Q: The target is a bacterial DinB-like domain-containing protein, or possibly one domain of it: MSKRKDVIIDDLKKESRKTIAFFESLQPDQLHLQVYHNEPHWTVRQVLAHFITIERSMQWLFLNILEGGGGTPEDFDLDRYNRTQPVKLDGFSLEDLIARFTAVRRETIAIVDGLEDADLDRQGRHAFFGHGRLERFISWASEHERRHKEDVRKALSGIRVD

The starting binder is a nanobody: QVQLVESGGGMVQPGGSLRLSCAASGFDSGKFPMAWVRRAPGKGPEWVSTIFGRVKFAYYADSVKGRFTISRDNAKNTLYLQMNSLKPEDTALYYCARGTGNYDFFNVEGYDYWGQGTQVTVSS

Folding the sequences together gives this model.
């Protein structure tokens, strides 16, 4: 009988493979296209950079809750984090960004693989969702990727998403 | 009373190895995130590595990844940092620190108890 965490791990693996395939399919000139024109002001490649940096922040949340903490502090500034952290990756090639995304997803999966199913019911504060269960916060990673990838697809087709 | 006492520092040539120890007392270090933080001369603190208490997982700063290994021996209540392939830029005072359950494990504000530090000097 599959543990609850195994379903989550399978979803994380599957979505990351789709994300990697999506970015590997892009031409170099597509990577510089502006996806978001309001705060944040991200290009296609900066969306991938965001996936790397936000996944690290998600790991912090998961580990905080698992270690007995209350989740994201009320004074954590997610908007500032998103303005400052992805741009630090501007100097990396697409190949390097994909390798970094793969590595950070592997870390996330290792964290989840270390759980007992009862840990998924632990509660804490998420900067976006407020109070909730760890299981919901982990599952958000894949939905978050899907939503941004759809915005990228629209932008590549000439549709303004913001 | 919570205490952290670092040891194992010293002088070593580039490419050498050292193993730092941190003896914890007054609490069960296996139940807390534990970190190594270093301070180079004239510089602010730089986070090096964190090992978690309840989840079998560890983080490393990019500058030390692949060269340093954090570990702990719960029976001895002792944290370790194995440092290989040492470089002159690794020269610093190395502190052991206990996490508070704070969100940002890569910031010194996430740690509430600190040792006095042990000096590592890497020079040719």
């Amino acid at each position: 009988m599959s543990k609850r965490k195994d379903v989550i791990i399978d979803d994380l693996k599957k979505e990351s493979r789709k994300t990697i395939a999506f970015f590997e399919s892009l031409q170099p000139d597509q990577l510089h296209l502006q996806v978001y024109h309001n705060e944040p002001h991200w290009t296609v490649r900066q969306v991938l950079a965001h996936f790397i940096t936000i996944e690290r922040s998600m790991q912090w949340l998961f580990l905080n809750i698992l270690e007995g903490g209350g989740g994201t502090p009320e004074d954590f500034d997610l908007d500032r984090y998103n303005r400052t952290q992805p741009v630090k990756l501007d100097g990396f090639s697409l190949e390097d960004l994909i390798a970094r995304f793969t590595a950070v997803r592997r870390e996330t999966i290792a964290i989840v693989d270390g759980l007992e199913d009862a840990d998924l019911d632990r509660q804490g504060r998420h900067a976006f969702f407020g109070h909730g269960r760890l299981e919901r916060f982990i599952s958000w990673a894949s939905e978050h990727e899907r939503r941004h990838k759809e915005d990228v697809r629209k932008a590549l087709s000439g549709i303004r998403v913001d | 009373q919570v205490q952290l006492v670092e040891s194992g520092g010293g002088m070593v040539q580039p490419g050498g190895s050292l193993r730092l120890s941190c003896a914890a007392s007054g609490f069960d270090s296996g139940k807390f995130p534990m970190a190594w933080v270093r301070r180079a001369p004239g510089k602010g603190p730089e986070w090096v590595s964190t090992i978690f208490g309840r989840v079998k997982f560890a983080y490393y700063a990019d500058s030390v990844k692949g060269r340093f290994t954090i570990s702990r021996d719960n029976a001895k209540n002792t944290l370790y940092l194995q440092m290989n392939s040492l470089k002159p830029e690794d020269t610093a005072l190395y502190y052991c620190a206990r996490g508070t359950g704070n969100y940002d494990f890569f910031n010194v504000e996430g740690y509430d108890y600190w040792g006095q530090g042990t000096q590592v000097t890497v020079s040719s």

Where does it sit?

A: Mainly on the target's helical stretch from Arg56 to Glu67, the loop after it, and a helix bearing Glu107, Ala110 and Ile111. Numbering is sequential along each chain, with no antibody scheme. All structures and binding changes here are computed predictions, not laboratory measurements.

Q: Call the best design so far the template. In the binder's CDR3, Asn102 only grazes target Asn64. Is Asn102→Ser an upgrade for binding?

A: Yes, it's a predicted upgrade, and it enters the template. Ser102 makes no steady contact with the target, so the contacts don't explain the gain.

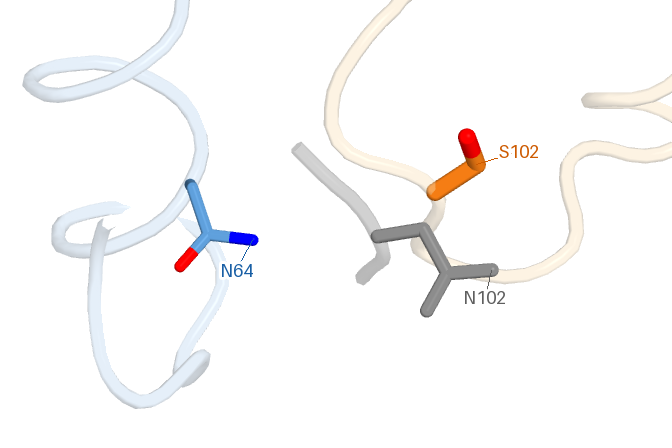
Asn102→Ser near target Asn64, with the old side chain gray, the new one orange and target residues blue. Here and below, any dashes link polar atoms that lie close in one sampled model; some don't hold up in repeat predictions, and the text doesn't count them.

Q: Consider Tyr59→Gln in CDR2. The tyrosine hydrogen-bonds to target Gln59 and rests against Leu63. Does this raise, lower or preserve binding?

A: It lowers predicted binding. The new glutamine only brushes target Arg56, Gln59 and Leu63, and binder Phe105 loses target Trp60. A slimmer, flexible side chain probably fills the space poorly.

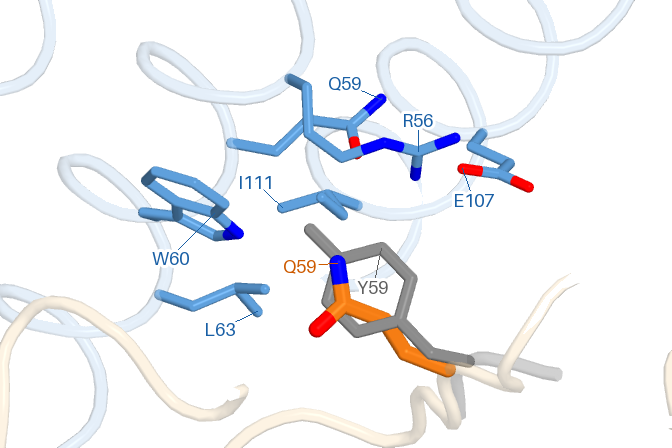
Tyr59→Gln with target Arg56, Gln59 and Leu63.

Q: What happens if we go with Tyr59→Trp, beside the same target Gln59 and Leu63?

A: Modelled binding gets weaker. Tryptophan keeps the hydrogen bond and touches target Gln59, Trp60 and Leu63, so contacts alone don't account for the loss. Its larger ring may fit less comfortably.

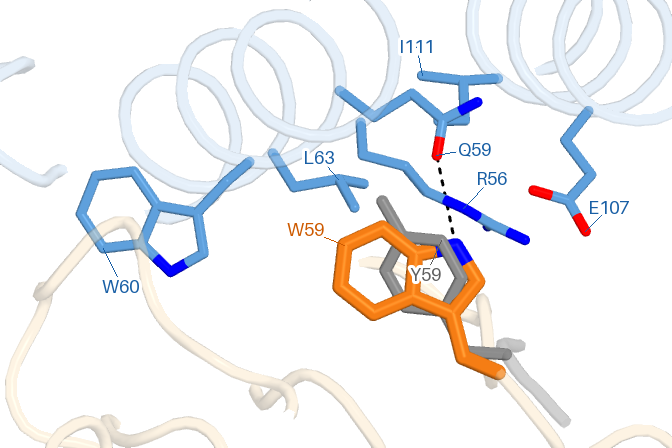
Tyr59→Trp with target Gln59, Trp60 and Leu63.

Q: Tyr59→Phe removes the hydroxyl from the ring that meets target Gln59 and Leu63. Should it be avoided?

A: Yes, predicted binding drops sharply. The ring touches target Leu63 and Ile111, but the hydrogen bond is gone, and binder Asp104 and Phe105 leave target Trp60. New contacts elsewhere don't compensate, suggesting that the hydroxyl helps position the binder.

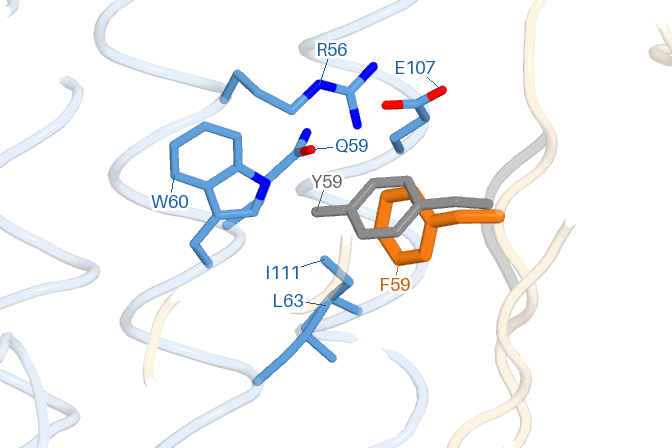
Tyr59→Phe with target Gln59, Leu63 and Ile111.

Q: Binder Phe57, in CDR2, lies against target Leu63, Glu107, Ala110 and Ile111. Phe57→Asp would impair recognition of the target. True?

A: True, and severely in the prediction, which finds no reliable placement for the binder. A negative charge probably suits neither this largely hydrophobic patch nor target Glu107.

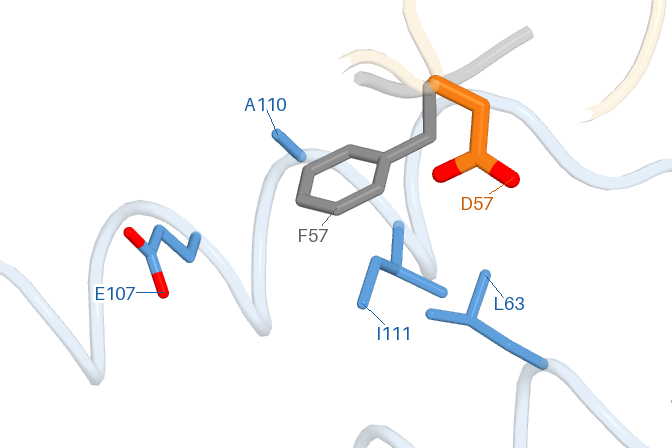
Phe57→Asp, laid onto the template's pose, with target Leu63, Glu107, Ala110 and Ile111.

Q: In CDR3, Tyr103 hydrogen-bonds to the backbone of target Ser57 and nestles among Trp60, Leu61, Thr72, Pro73 and Phe76. Following Tyr103→Arg, how does the binder compare with the template?

A: It is expected to bind far worse. Arginine keeps target Trp60 and Pro73 and forms a salt bridge with Asp75, but loses Ser57, Leu61, Thr72 and Phe76. The ion pair seems a poor exchange for a ring in a mostly nonpolar pocket.

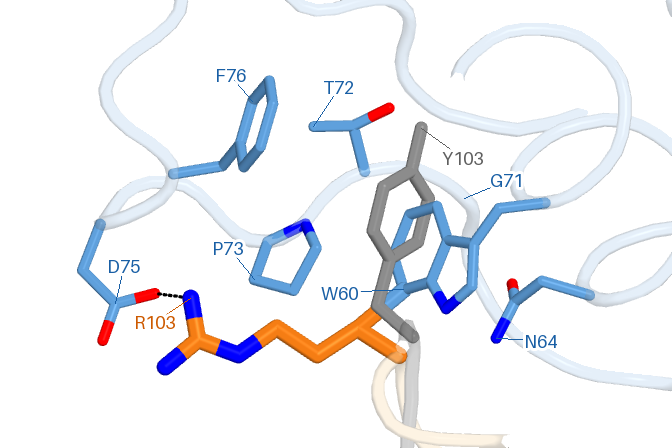
Tyr103→Arg with target Trp60, Pro73, Asp75 and Phe76.

Q: Is Tyr103→Glu, in that pocket between target Trp60 and Phe76, an upgrade?

A: No, it's a large predicted downgrade, and the binding pose becomes uncertain. Burying a carboxylate among nonpolar side chains is probably costly.

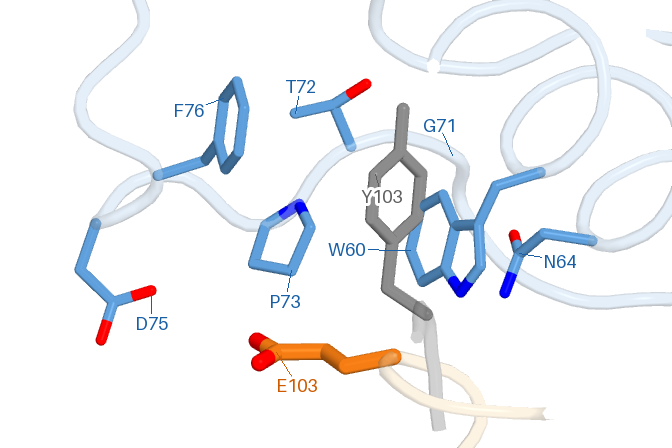
Tyr103→Glu with target Trp60, Pro73, Asp75 and Phe76.

Q: Consider Arg54→Tyr in CDR2. The arginine touches target Glu67 and makes a backbone hydrogen bond to it. Does binding rise, fall or hold?

A: It falls in the model. Tyrosine keeps the backbone bond, touches target Leu66 and hydrogen-bonds to Asp119 and Arg122. However, binder Phe57 loses target Leu63, and binder Lys65 loses its salt bridge to target Glu107. Those losses may outweigh the local gains.

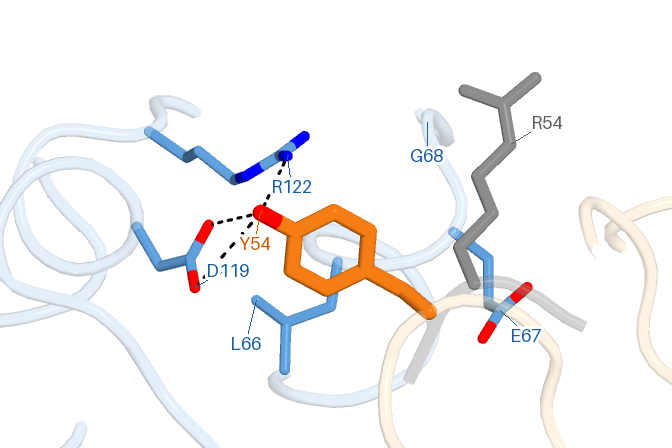
Arg54→Tyr with target Leu66, Glu67, Asp119 and Arg122.

Q: What happens with Tyr59→Glu, where the template still meets target Gln59 and Leu63?

A: Predicted binding gets much weaker, with no dependable arrangement of the complex. Glutamate offers neither a ring nor a hydrogen-bond donor, which may be why.

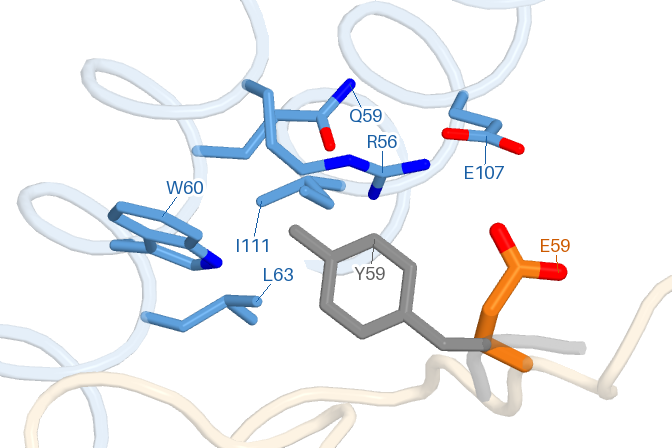
Tyr59→Glu with target Arg56, Gln59 and Leu63.

Q: Should Tyr103→Phe be avoided? The tyrosine bonds to target Ser57 from within the Trp60 pocket.

A: No, it boosts predicted binding, and the template takes it alongside Ser102. The hydrogen bond goes, but the ring keeps target Trp60, Leu61, Thr72, Pro73 and Phe76, and binder Tyr59 now reaches target Trp60. The hydroxyl may cost more to strip of water than its bond repays.

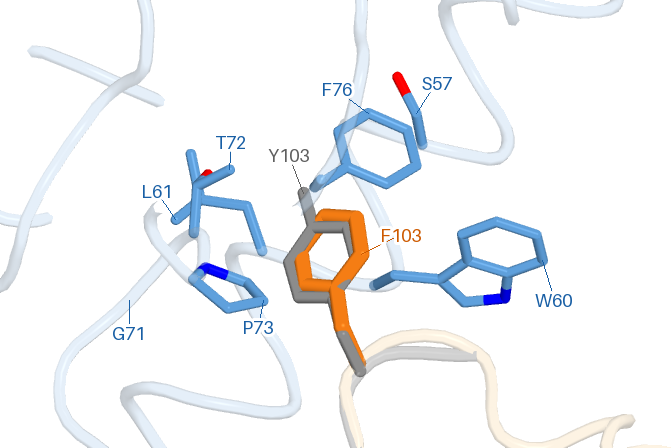
Tyr103→Phe with target Ser57, Trp60, Leu61, Pro73 and Phe76.

Q: Binder Tyr59 now meets target Gln59, Trp60 and Leu63. Tyr59→Arg would impair recognition. True?

A: True, modelled recognition suffers greatly. The arginine lies against target Arg56, while binder Phe103, Asp104 and Phe106 lose target Phe76, Trp60 and Arg56, respectively. Repulsion between the positive charges plausibly unsettles CDR3 as well.

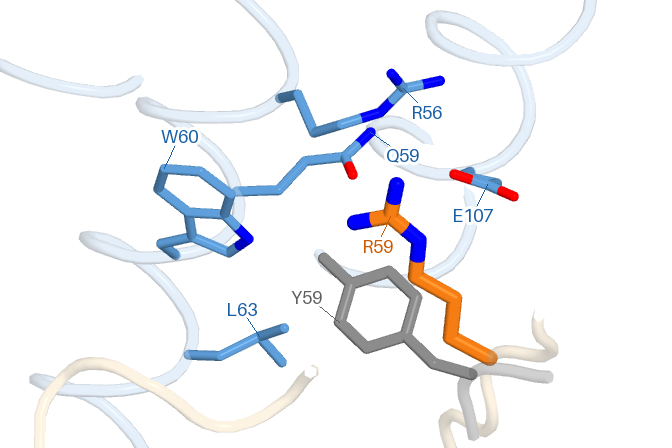
Tyr59→Arg with target Arg56, Gln59, Trp60 and Leu63.

Q: Phe57→Val replaces the ring spanning target Leu63, Glu107, Ala110 and Ile111. How does the binder compare with the template after this step?

A: It is predicted to bind much worse. Valine reaches only target Ala110 and Ile111, and binder Tyr59 loses target Trp60. Being hydrophobic seems insufficient without the size to bridge both helices.

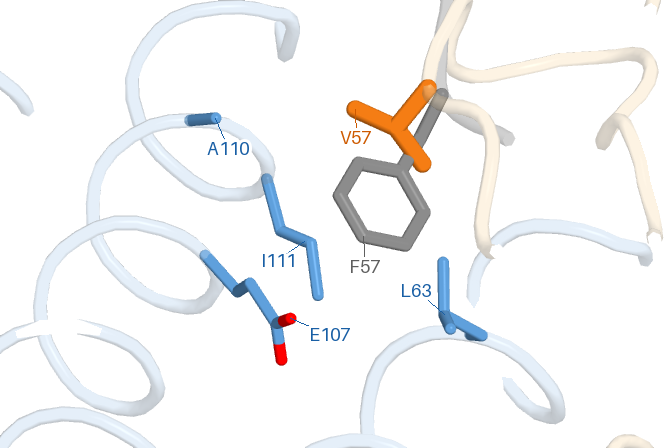
Phe57→Val with target Leu63, Glu107, Ala110 and Ile111.

Q: Is Arg54→Phe, replacing the arginine against target Glu67, an upgrade?

A: No, it's a steep computed downgrade. The binder has no trustworthy pose, so there are no contacts to show why.

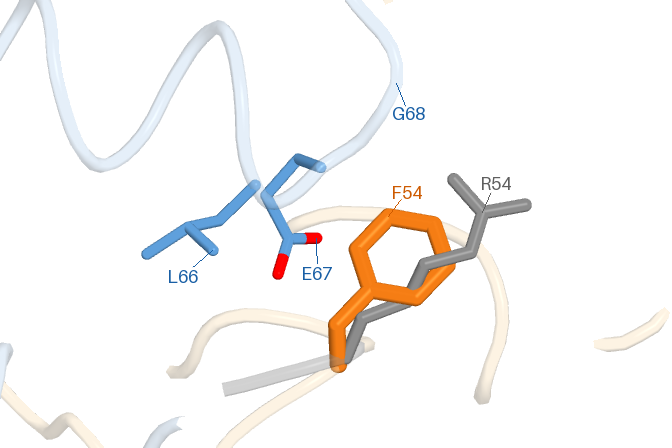
Arg54→Phe, laid onto the template's pose, with target Leu66, Glu67 and Gly68.

Q: Consider Arg54→Gln, at the same contact with target Glu67. Does it raise, lower or preserve binding?

A: It greatly lowers predicted binding. Glutamine keeps both the contact and the backbone bond, so these don't explain it. Elsewhere, binder Tyr59 loses target Trp60, and binder Lys65 approaches the like-charged target Arg56. Arginine's positive charge may matter near acidic target Glu67.

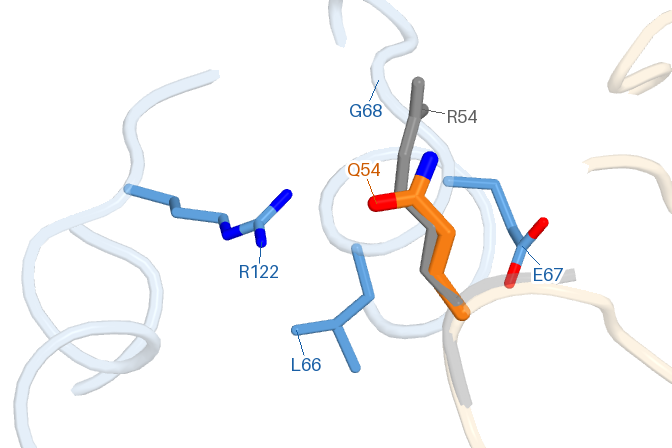
Arg54→Gln with target Leu66, Glu67 and Arg122.

Q: In CDR2, Phe52 leans on target Leu63 and Glu67. What happens if we go with Phe52→Tyr?

A: Binding is expected to weaken. Tyrosine keeps both neighbours, but binder Tyr59 and Asp104 lose target Trp60, and binder Phe105 loses target Leu63. Making room for the hydroxyl may shift the surrounding packing.

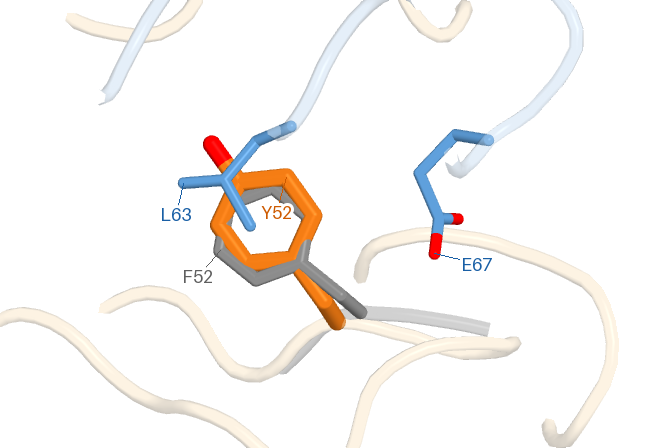
Phe52→Tyr with target Leu63 and Glu67.

Q: Gly101, in CDR3, makes a backbone hydrogen bond to target Asn64. Should Gly101→Leu be avoided?

A: No, it boosts modelled binding and joins the template. Leucine keeps that bond and adds contact with target Glu67, probably covering surface that glycine leaves bare.

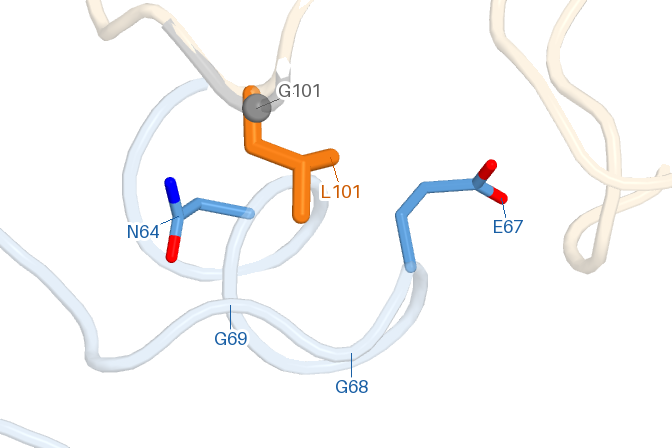
Gly101→Leu with target Asn64, Glu67, Gly68 and Gly69.

Q: Which design is best overall?

A: The one with the mutations Gly101→Leu + Asn102→Ser + Tyr103→Phe, which is predicted to bind far better than the start, with a confidently modelled interface: QVQLVESGGGMVQPGGSLRLSCAASGFDSGKFPMAWVRRAPGKGPEWVSTIFGRVKFAYYADSVKGRFTISRDNAKNTLYLQMNSLKPEDTALYYCARGTLSFDFFNVEGYDYWGQGTQVTVSS

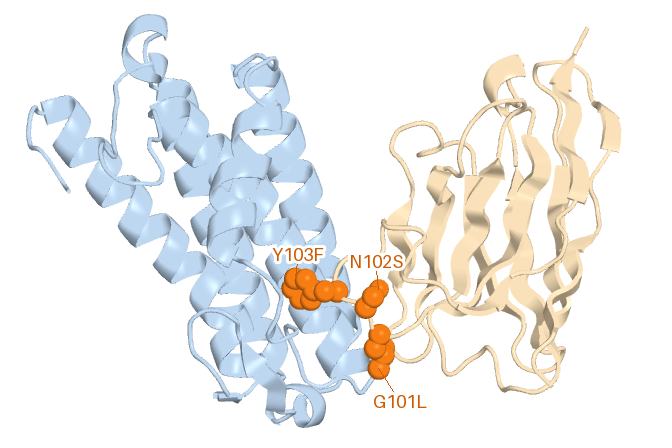
The final complex, with the target pale blue, the binder pale orange and side chains that differ from the start as orange spheres.

Q: What does this target want from a binder?

A: The predictions favor aromatic rings around target Trp60 and Leu63. In the binder's CDR2, that means Phe52 without a hydroxyl, Phe57 bridging the helices, and Tyr59 with its hydrogen bond to target Gln59. Binder residues 53 to 55 hold target Glu67 through backbone bonds, with arginine preferred at 54 over tyrosine, phenylalanine or glutamine.

In CDR3, they favor leucine at 101, serine at 102 and phenylalanine in the pocket at 103. Binder Asp104, Phe105 and Phe106 also cover target Trp60, though no step tests them.

They disfavor charged side chains at binder positions 57, 59 and 103, and a small one at 57. Each hydroxyl needs judging in its own surroundings: removing it helps predicted binding at 103 and costs heavily at 59.